# A nanobody interface with steroid delta-isomerase

The target, bacterial steroid delta-isomerase: MPTPTDLAQRQLDAYNSHDLEAFVACYHPEVEIRDFPAGTLRFSGHAAMRERYGPMFAQGTVHAALVGRVEEGAVVMDQEHVTGVGDEPLTAVAIYEVEGELIRRVWFVRPREEPAA

The starting nanobody, numbered sequentially along its chain: QVQLQESGGGLVQAGGSLRLSCAASGRRLSYFHMGWFRQAPGKEREFVAAIINNGGYTKYVDSVKGRFTISRDNSKNTVYLEMNSLKPEDTAVYYCGAVLPFYGLVDLEGDLDYWGQGTQVTVSS

Predicted structure:
């Protein structure tokens, strides 16, 4: 039985391998992707995941380096440095909620560019 | 931050062509996925076209496929919309927008992080 940490790692490995179908397979068919802390639903389901991740995986340049990970019950929070999306690294936090052997919900703490001082 | 400025709008006869430009300052456009949206009077803003940060993927609303082409020139920090075979229905204010890629998670048809001021395109019949 995979732990929530095992599942978070499995999707991270698939992301870094640019393997779209392996990546999508880590998620519940009705997975919800949401903003944090507002909770706004961005999209749900496998078809929407393929649409949003497919083009970037086809580029073959993205890489997410795990900086820190916290697990509590069925929830895993990953802090990551993401490169290969643009010309500068991004810092991100993803929060995964696991149901059974699949990731059921994700919240992203979306980075915002700070206004000029 | 990034500031976006559209240009190239104007009045054109049906069947004609226009090229819109979106020039950026403050940040390199190669960092962003870019899109064009339009808003006609009394309507909600609608998606027109998008191009990912490296140019390898483009998407269009069905009503403009085959007529409009989005492109980017990173050396000029500019994104373009070539509009051919224009119709009166294409009359709108056209906005360019930019979104910062994140995990490859980009809703090209959704909310973008930065917007230009818009440029008017009017197609007379």
């Amino acid at each position: 039985m995979p732990t929530p940490t095992d599942l978070a790692q499995r999707q991270l490995d698939a992301y870094n391998s640019h393997d779209l179908e392996a990546f999508v397979a880590c998620y519940h068919p009705e997975v919800e992707i949401r903003d944090f802390p507002a909770g706004t639903l961005r999209f749900s389901g496998h078809a929407a995941m393929r649409e949003r991740y497919g083009p970037m995986f086809a580029q073959g340049t993205v890489h997410a380096a795990l900086v820190g990970r916290v697990e509590e019950g069925a929830v895993v929070m990953d802090q990551e440095h993401v490169t290969g999306v643009g010309d500068e690294p991004l810092t991100a936090v993803a929060i995964y909620e696991v149901e059974g052997e699949l990731i059921r919900r994700v919240w992203f703490v979306r980075p915002r560019e700070e206004p000029a001082a | 931050q990034v500031q976006l400025q559209e240009s190239g709008g104007g009045l054109v006869q049906a069947g004609g062509s226009l090229r819109l430009s979106c020039a950026a300052s403050g940040r390199r456009l190669s960092y962003f996925h870019m899109g064009w949206f339009r808003q006609a009077p009394g309507k909600e803003r609608e998606f027109v076209a998008a191009i990912i940060n490296n140019g390898g993927y483009t998407k269009y609303v069905d009503s403009v496929k085959g007529r409009f082409t989005i492109s980017r020139d990173n050396s000029k920090n500019t994104v373009y919309l070539e509009m051919n075979s224009l119709k009166p229905e294409d009359t709108a204010v056209y906005y360019c927008g930019a979104v910062l890629p994140f995990y490859g998670l980009v809703d090209l048809e959704g909310d973008l992080d930065y917007w230009g001021q818009g440029t008017q395109v009017t197609v007379s019949s």

All structures and changes in binding described here come from computation, not experiment.

## CDR3 and the neighbouring CDR2

Round 1 paired Tyr103→Leu with Asp107→Glu in the nanobody's CDR3, which was expected to hurt binding. Tyr103 had hydrogen-bonded to the target's Tyr15 and Glu80 and rested against Val82, Ala92 and Phe108, while Asp107 formed a salt bridge with Arg52. Leucine lacks both ring and hydroxyl, a plausible cost, but the variant could not be placed reliably. The starting design remained the reference.

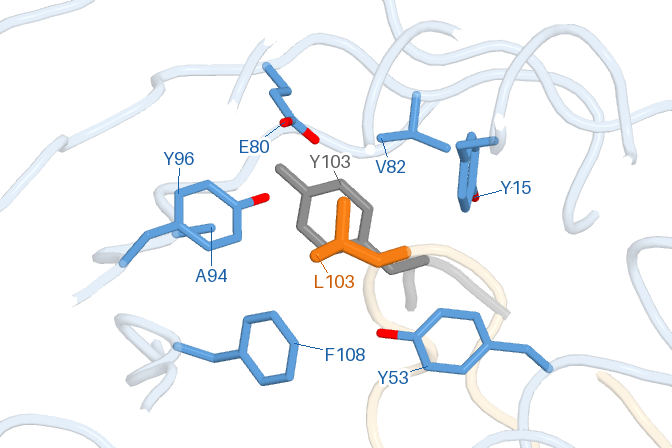
Tyr103→Leu near the target's Tyr15, Glu80 and Phe108, with the old side chain gray, the new one orange and target residues blue. Dashes in these pictures mark polar contacts in a single prediction; only those that persist from model to model count as bonds in the text.

In round 2, Asn54→Phe, Asp113→Leu and Tyr114→Arg were also predicted to hurt, and were dropped. Asn54 had touched the target's Gln59, Asp113 had paired with its Arg110, and Tyr114 had hydrogen-bonded to its Glu113. Leucine cannot form a salt bridge, though without a dependable model the loss could not be traced to that.

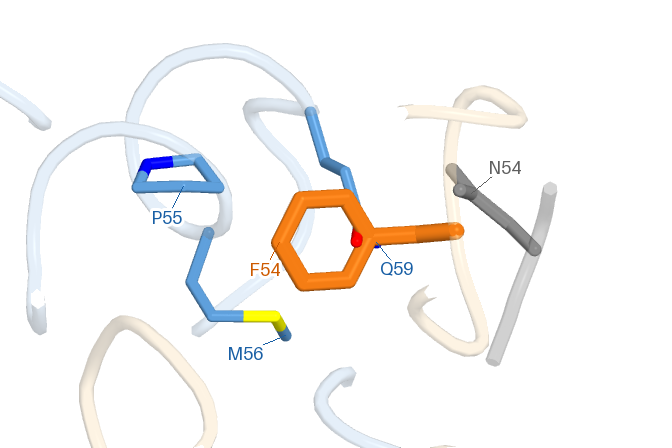
Asn54→Phe, overlaid on the reference pose, beside the target's Pro55, Met56 and Gln59.

Round 3 tried Gly104→Ala and Asp113→Glu, with little expected effect. Gly104 had only grazed the target around Tyr53 and Met56, and glutamate retained the charge that Asp113 offered to the target's Arg110. Such modest changes may have been tolerable, although the pose was uncertain. The reference stood.

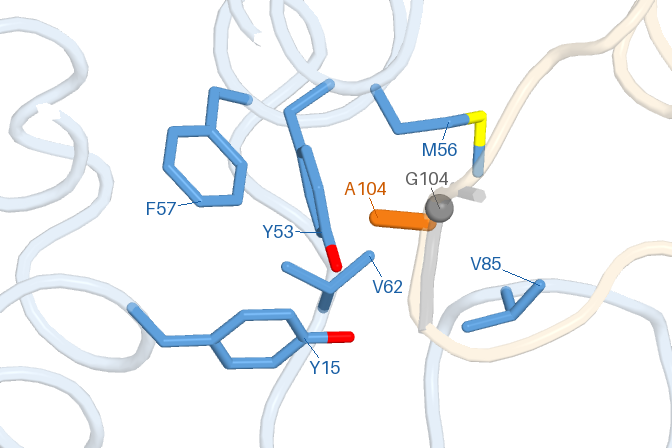
Gly104→Ala among the target's Tyr15, Tyr53, Met56 and Val85.

Round 4 combined Pro101→Ala, Leu105→Phe and Glu109→Asp, a set expected to help. Ala101 kept proline's contact with the target's Val85. Leu105 had lain against the target's Phe43, Tyr53 and Phe108; in a shifted pose, Phe105 met Arg52 and Pro55 on a helix and made a backbone hydrogen bond with Arg52. The shorter Asp109 no longer sat near the target's Glu51, perhaps easing repulsion. Meanwhile, the nanobody's Tyr103 left the target's Glu80 and Val82 and reached Arg42. No single mutation could be credited, and all three entered the new reference.

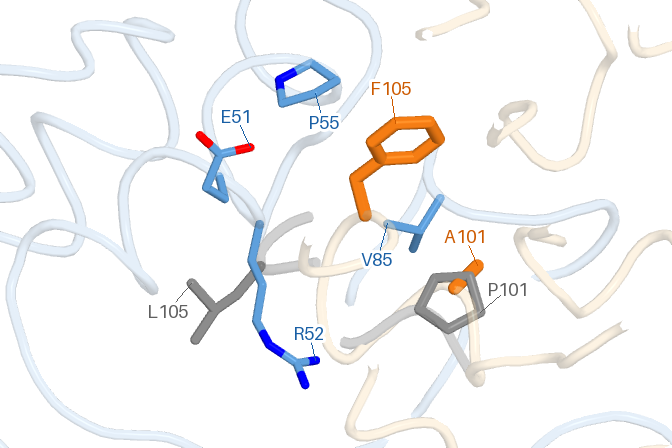
Leu105→Phe and Pro101→Ala, with the old binder overlaid on the new pose, near the target's Arg52, Pro55 and Val85.

Ile52→His and Ala101→Val, in round 5, were predicted to hurt badly and were discarded. Ile52 had leaned on the target's Gln59, and Ala101 on its Val85. A polar ring or a branched side chain may have fitted poorly, but no reliable pose emerged to show how.

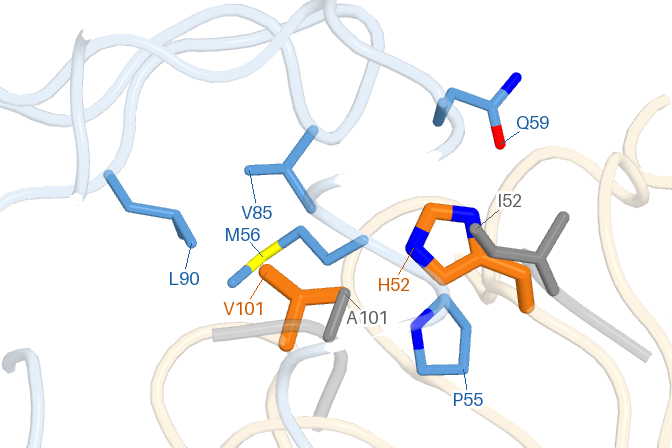
Ile52→His and Ala101→Val near the target's Met56, Gln59 and Val85.

Round 6 introduced Tyr57→Lys and Ala101→Tyr, which were expected to help greatly. Where alanine had touched the target's Val85, Tyr101 reached Val82 and Leu90 and hydrogen-bonded to the backbone of Thr91. Tyrosine plausibly suited this patch by offering a ring to nonpolar side chains along with a polar tip. Position 57 exchanged the target's Pro55 for Gln59.

The pose shifted again. The nanobody lost its bonds to the target's Asp87 and Val85, while its Gln1, Gly26 and Arg27 gained hydrogen bonds along the target's Arg112 to Glu114. Both mutations were carried into the new reference.

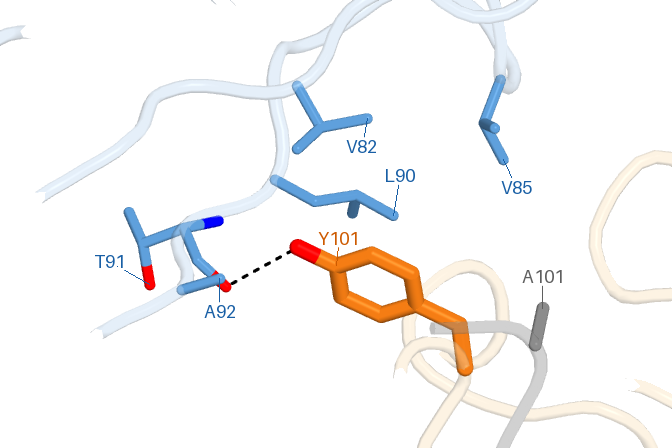
Ala101→Tyr beside the target's Val82, Leu90 and Thr91.

## Tyr103 and its surroundings

For round 7, Tyr103→Val with Gly104→Asp, the prediction was that binding would suffer heavily. Tyr103 by then lay against the target's Ile33, Asp35, Arg42 and Phe108, a span valine probably could not cover. Aspartate also added charge where glycine had just brushed the target's Arg52 and Tyr53. The pose was unresolved, and neither mutation was kept.

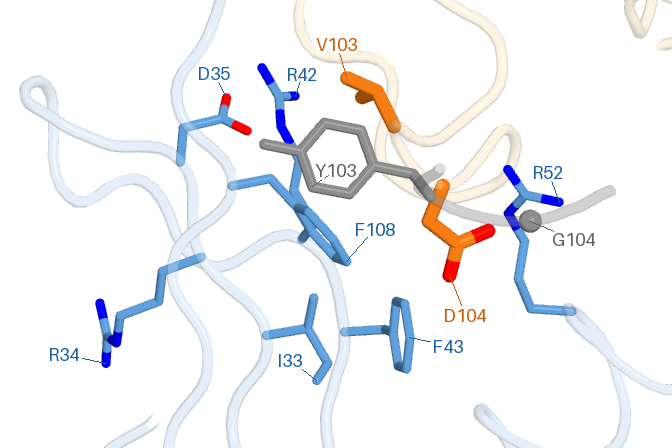
Tyr103→Val and Gly104→Asp near the target's Ile33, Arg42, Arg52 and Phe108.

Round 8 brought Tyr103→Arg and Asp113→Gln, again expected to hurt severely. Asp113 had formed salt bridges with the target's Arg42 and Arg110. Neutralizing it while adding an arginine probably suited this positive surface poorly, though no trustworthy model confirmed that. The reference was unchanged.

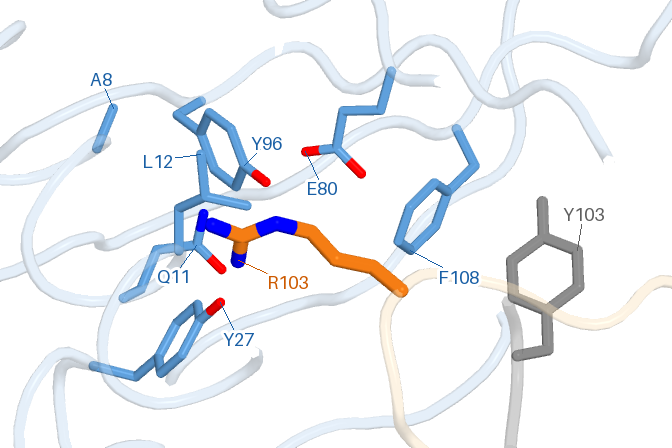
Tyr103→Arg, overlaid on the reference pose, with the target's Gln11, Glu80, Tyr96 and Phe108.

## CDR1 and the central CDR3 residues

The mutations of round 9, Arg28→Thr, Phe102→Ile and Leu108→Phe, were predicted to hurt a great deal and were set aside. Arg28 had formed salt bridges with the target's Glu88 and Glu114 and bonded to the Pro89 backbone; threonine made no lasting contact. Ile102 kept the backbone bond to the target's Tyr53 and the contact with Phe108, but lost Pro111. The nanobody's position 108 had no stable partner either way, so the other two mutations seemed likelier causes.

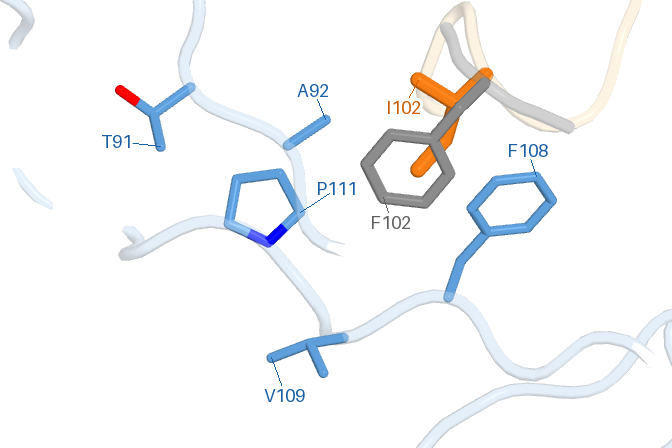
Phe102→Ile beside the target's Ala92, Phe108 and Pro111.

Round 10 tested Gly26→Ser, Arg28→Tyr and Phe105→Leu, together expected to hurt. Gly26's backbone bond with the target's Glu114 gave way to a faint touch on Ala116. Tyr28 rested against Glu114 but could not replace arginine's salt bridges. Leu105 preserved phenylalanine's contacts, which pointed to CDR1 as the probable source of the loss. The reference stayed.

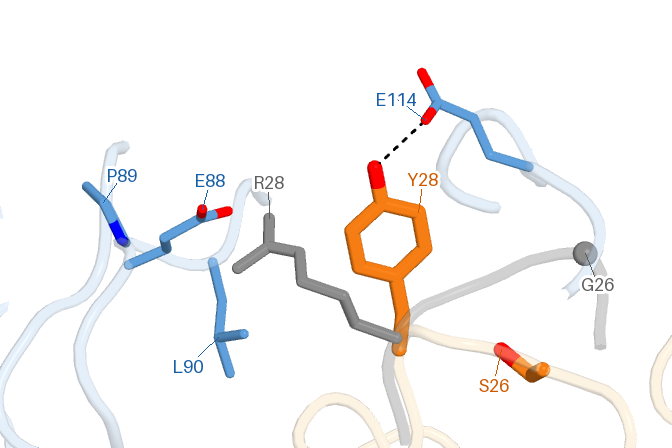
Arg28→Tyr and Gly26→Ser near the target's Glu88, Pro89 and Glu114.

A large predicted loss followed Gly26→Thr and Tyr101→Arg in round 11, so neither was retained. Threonine may have disturbed the backbone pairing with the target's Glu114, and arginine put a charge where tyrosine had covered Val82 and Leu90. Both explanations were tentative, since the complex could not be modelled with confidence.

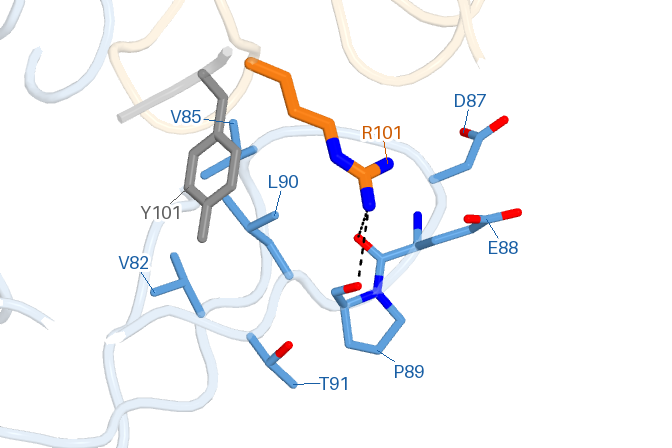
Tyr101→Arg near the target's Val82, Leu90 and Thr91.

Round 12, Lys57→Asn with Tyr103→Gln, was expected to hurt markedly and left the reference in place. Lys57 had touched the target's Gln59, and Tyr103 had a broad footing that included Ile33 and Phe108. No firm pose was found, but the result fitted the other Tyr103 replacements in suggesting that its ring mattered.

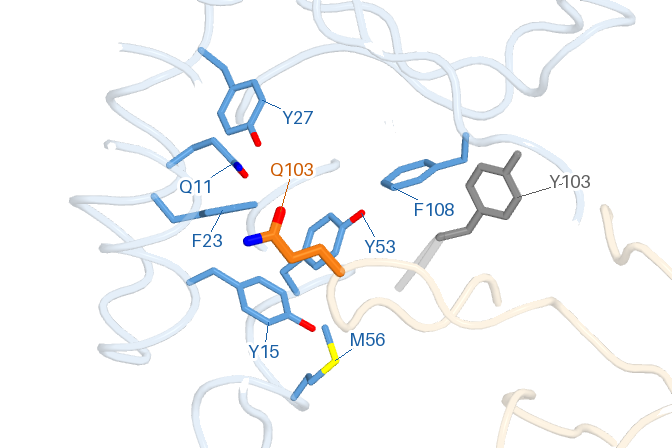
Tyr103→Gln, overlaid on the reference pose, with the target's Tyr15, Tyr53, Met56 and Phe108.

In round 13, Tyr31→Trp, Phe102→Val and Val106→Glu were predicted to hurt substantially, and were rejected. As the pose moved, Trp31 spread over the target's Val82, Val85 and Leu90 but lost tyrosine's hydrogen bonds to Thr91. Val102 touched Leu90 instead of Phe108 and Pro111. Glu106 gained a salt bridge with the target's Arg52, yet sat near the like-charged Glu51. CDR1 also lost bonds to the target's Arg112 and Glu114. The new contacts apparently did not repay those surrendered.

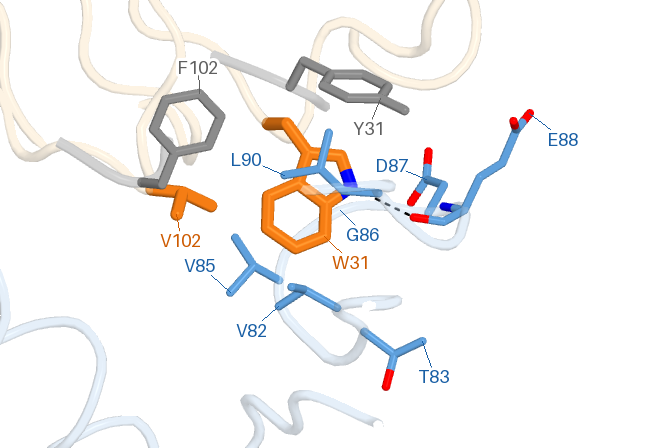
Tyr31→Trp and Phe102→Val near the target's Val82, Val85, Glu88 and Leu90.

## CDR2 and the edges of the site

Round 14 made Lys57→Tyr and Val106→Thr, a pair expected to help. The restored Tyr57 lay on the target's Pro55, a natural partner for an aromatic ring, whereas lysine had touched Gln59. Thr106 only skimmed the target's Arg52, which valine had pressed against. The nanobody's Gly56 took over from Asn54 in hydrogen-bonding to the target's Gln59, and its Tyr31 reached the target's Pro111. This became the reference. Because lysine proved dispensable, Tyr101 looked the likelier source of the predicted gain in round 6.

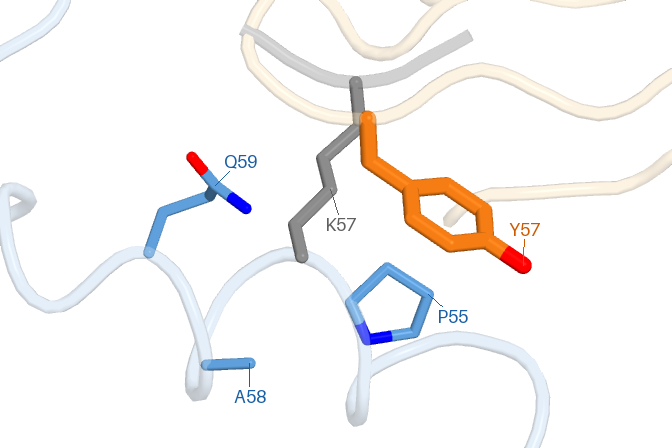
Lys57→Tyr beside the target's Pro55, Ala58 and Gln59.

Round 15 joined Asn53→Tyr to Gly104→Glu and was expected to hurt considerably. The new Tyr53 kept contact with the target's Val85 and added a hydrogen bond to Thr61, while Glu104 pressed against the target's Arg52 and Tyr53. However, the pose shifted, and the nanobody's Gln1 and Arg27 lost their hold on the target's Arg112 and Glu113. The added bulk may have displaced the binder. Neither mutation was kept.

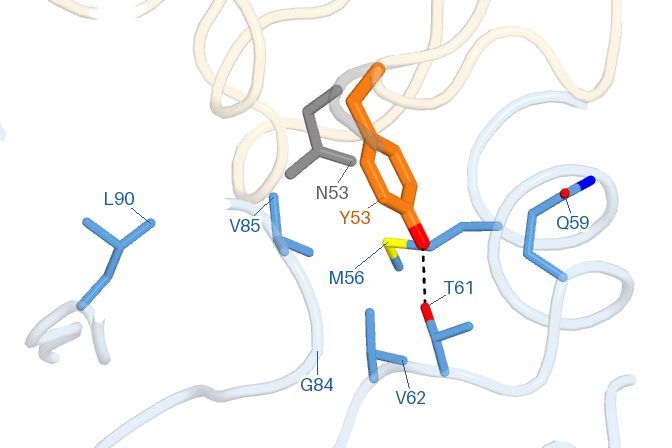
Asn53→Tyr near the target's Thr61, Val85 and Leu90.

Arg27→His and Asn54→Thr, in round 16, left predicted binding about level, so the reference stood. His27 retained the bond to the target's Arg112 backbone and the contact with Glu113, and added Pro111. Thr54 stayed against the target's Val85 and hydrogen-bonded to Gln59 instead of Thr61. Both positions seemed to accept another polar residue.

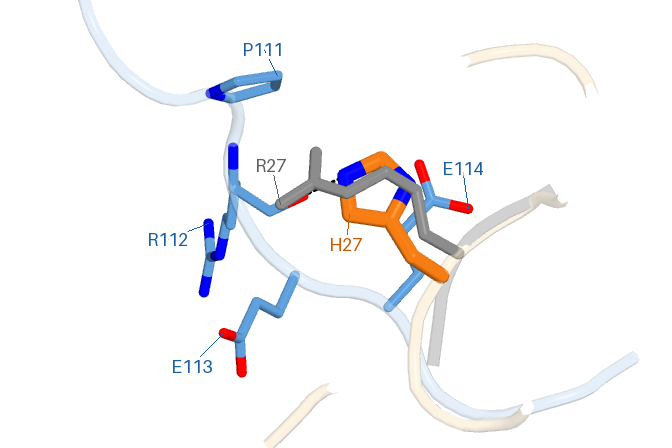
Arg27→His beside the target's Pro111, Arg112 and Glu113.

Round 17 combined Asn53→Lys, Gly56→Asn and Gly104→Ala, which were predicted to hurt sharply and were dropped. Asn53 had touched the target's Val85, and Gly56's backbone had bonded to Gln59. Ala104 had been part of a neutral pair in round 3, so the CDR2 mutations were suspects. However, the reference pose had since changed, and this variant had no reliable model.

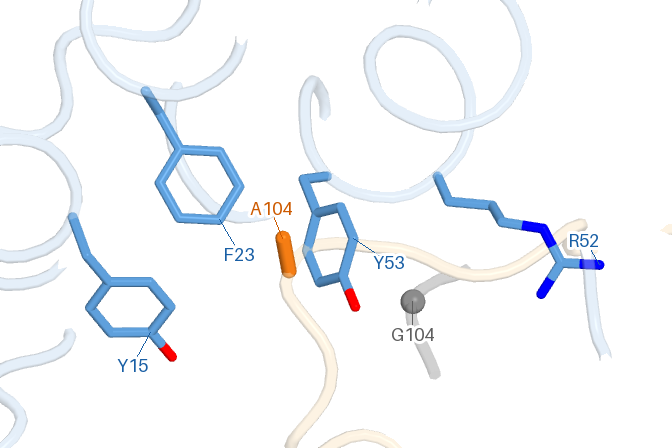
Gly104→Ala, overlaid on the reference pose, near the target's Tyr15, Arg52 and Tyr53.

With Ile52→Thr, Phe105→Leu and Leu112→Tyr, round 18 was expected to hurt greatly. Thr52 lost isoleucine's nonpolar contacts with the target's Pro55 and Met56. Leu105 left the target's Arg52 and Pro55 for Phe108, and Tyr112 found no steady partner where leucine had grazed Arg42. A looser grip on the helix was a plausible cause, and CDR1 lost backbone contacts too. The reference stayed.

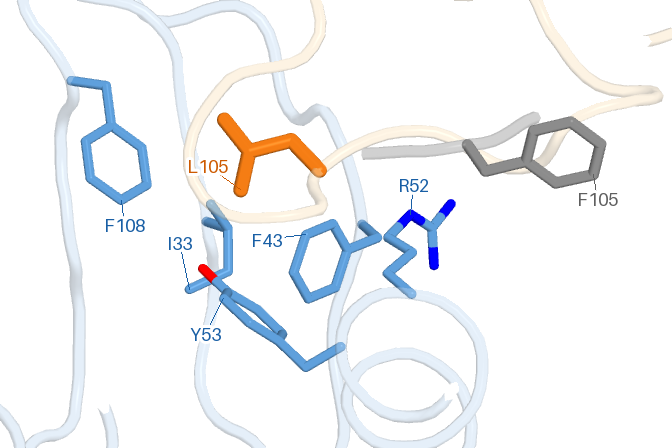
Phe105→Leu, with the old binder overlaid on the new pose, near the target's Arg52, Tyr53 and Phe108.

## The whole interface

The best design came from round 14. It differed from the start by Pro101→Tyr, Leu105→Phe, Val106→Thr and Glu109→Asp, had a confidently modelled interface, and was predicted to bind far better.

Its sequence: QVQLQESGGGLVQAGGSLRLSCAASGRRLSYFHMGWFRQAPGKEREFVAAIINNGGYTKYVDSVKGRFTISRDNSKNTVYLEMNSLKPEDTAVYYCGAVLYFYGFTDLDGDLDYWGQGTQVTVSS

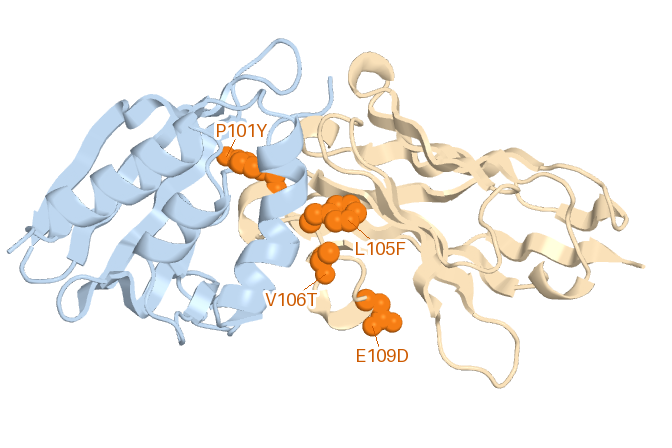
The final complex, with the target pale blue, the binder pale orange and side chains differing from the start as orange spheres.

The predictions favored an aromatic CDR3, although no mutation was tested alone. The nanobody's Tyr101 covered the target's Val82 and Leu90, its Phe102 met Ala92, Phe108 and Pro111, and its Tyr103 lay against Ile33, Arg42 and Phe108 while bonding to Asp35. Around the target's Pro55 and Met56, they favored nonpolar surface, supplied by the nanobody's Ile52, Tyr57 and Phe105.

At the edges, the predictions favored complementary charge and hydrogen bonding. The nanobody's Arg28 faced the target's Glu88 and Glu114, and its acidic Asp113 faced Arg42 and Arg110. Its Gly26 paired with the target's Glu114 backbone, and its Tyr31 bonded to Thr91. Binder positions 27 and 54 appeared more forgiving.

The predictions argued against replacing the aromatic residues at binder positions 101 to 103, removing the charges at 28 and 113, or putting an acid in place of Gly104. Acidic side chains near the target's Glu51 also looked unfavorable, though the nanobody's Asp107 remained there. Above all, they disfavored adding local contacts at the cost of CDR1's hold on the target's Arg112 to Glu114.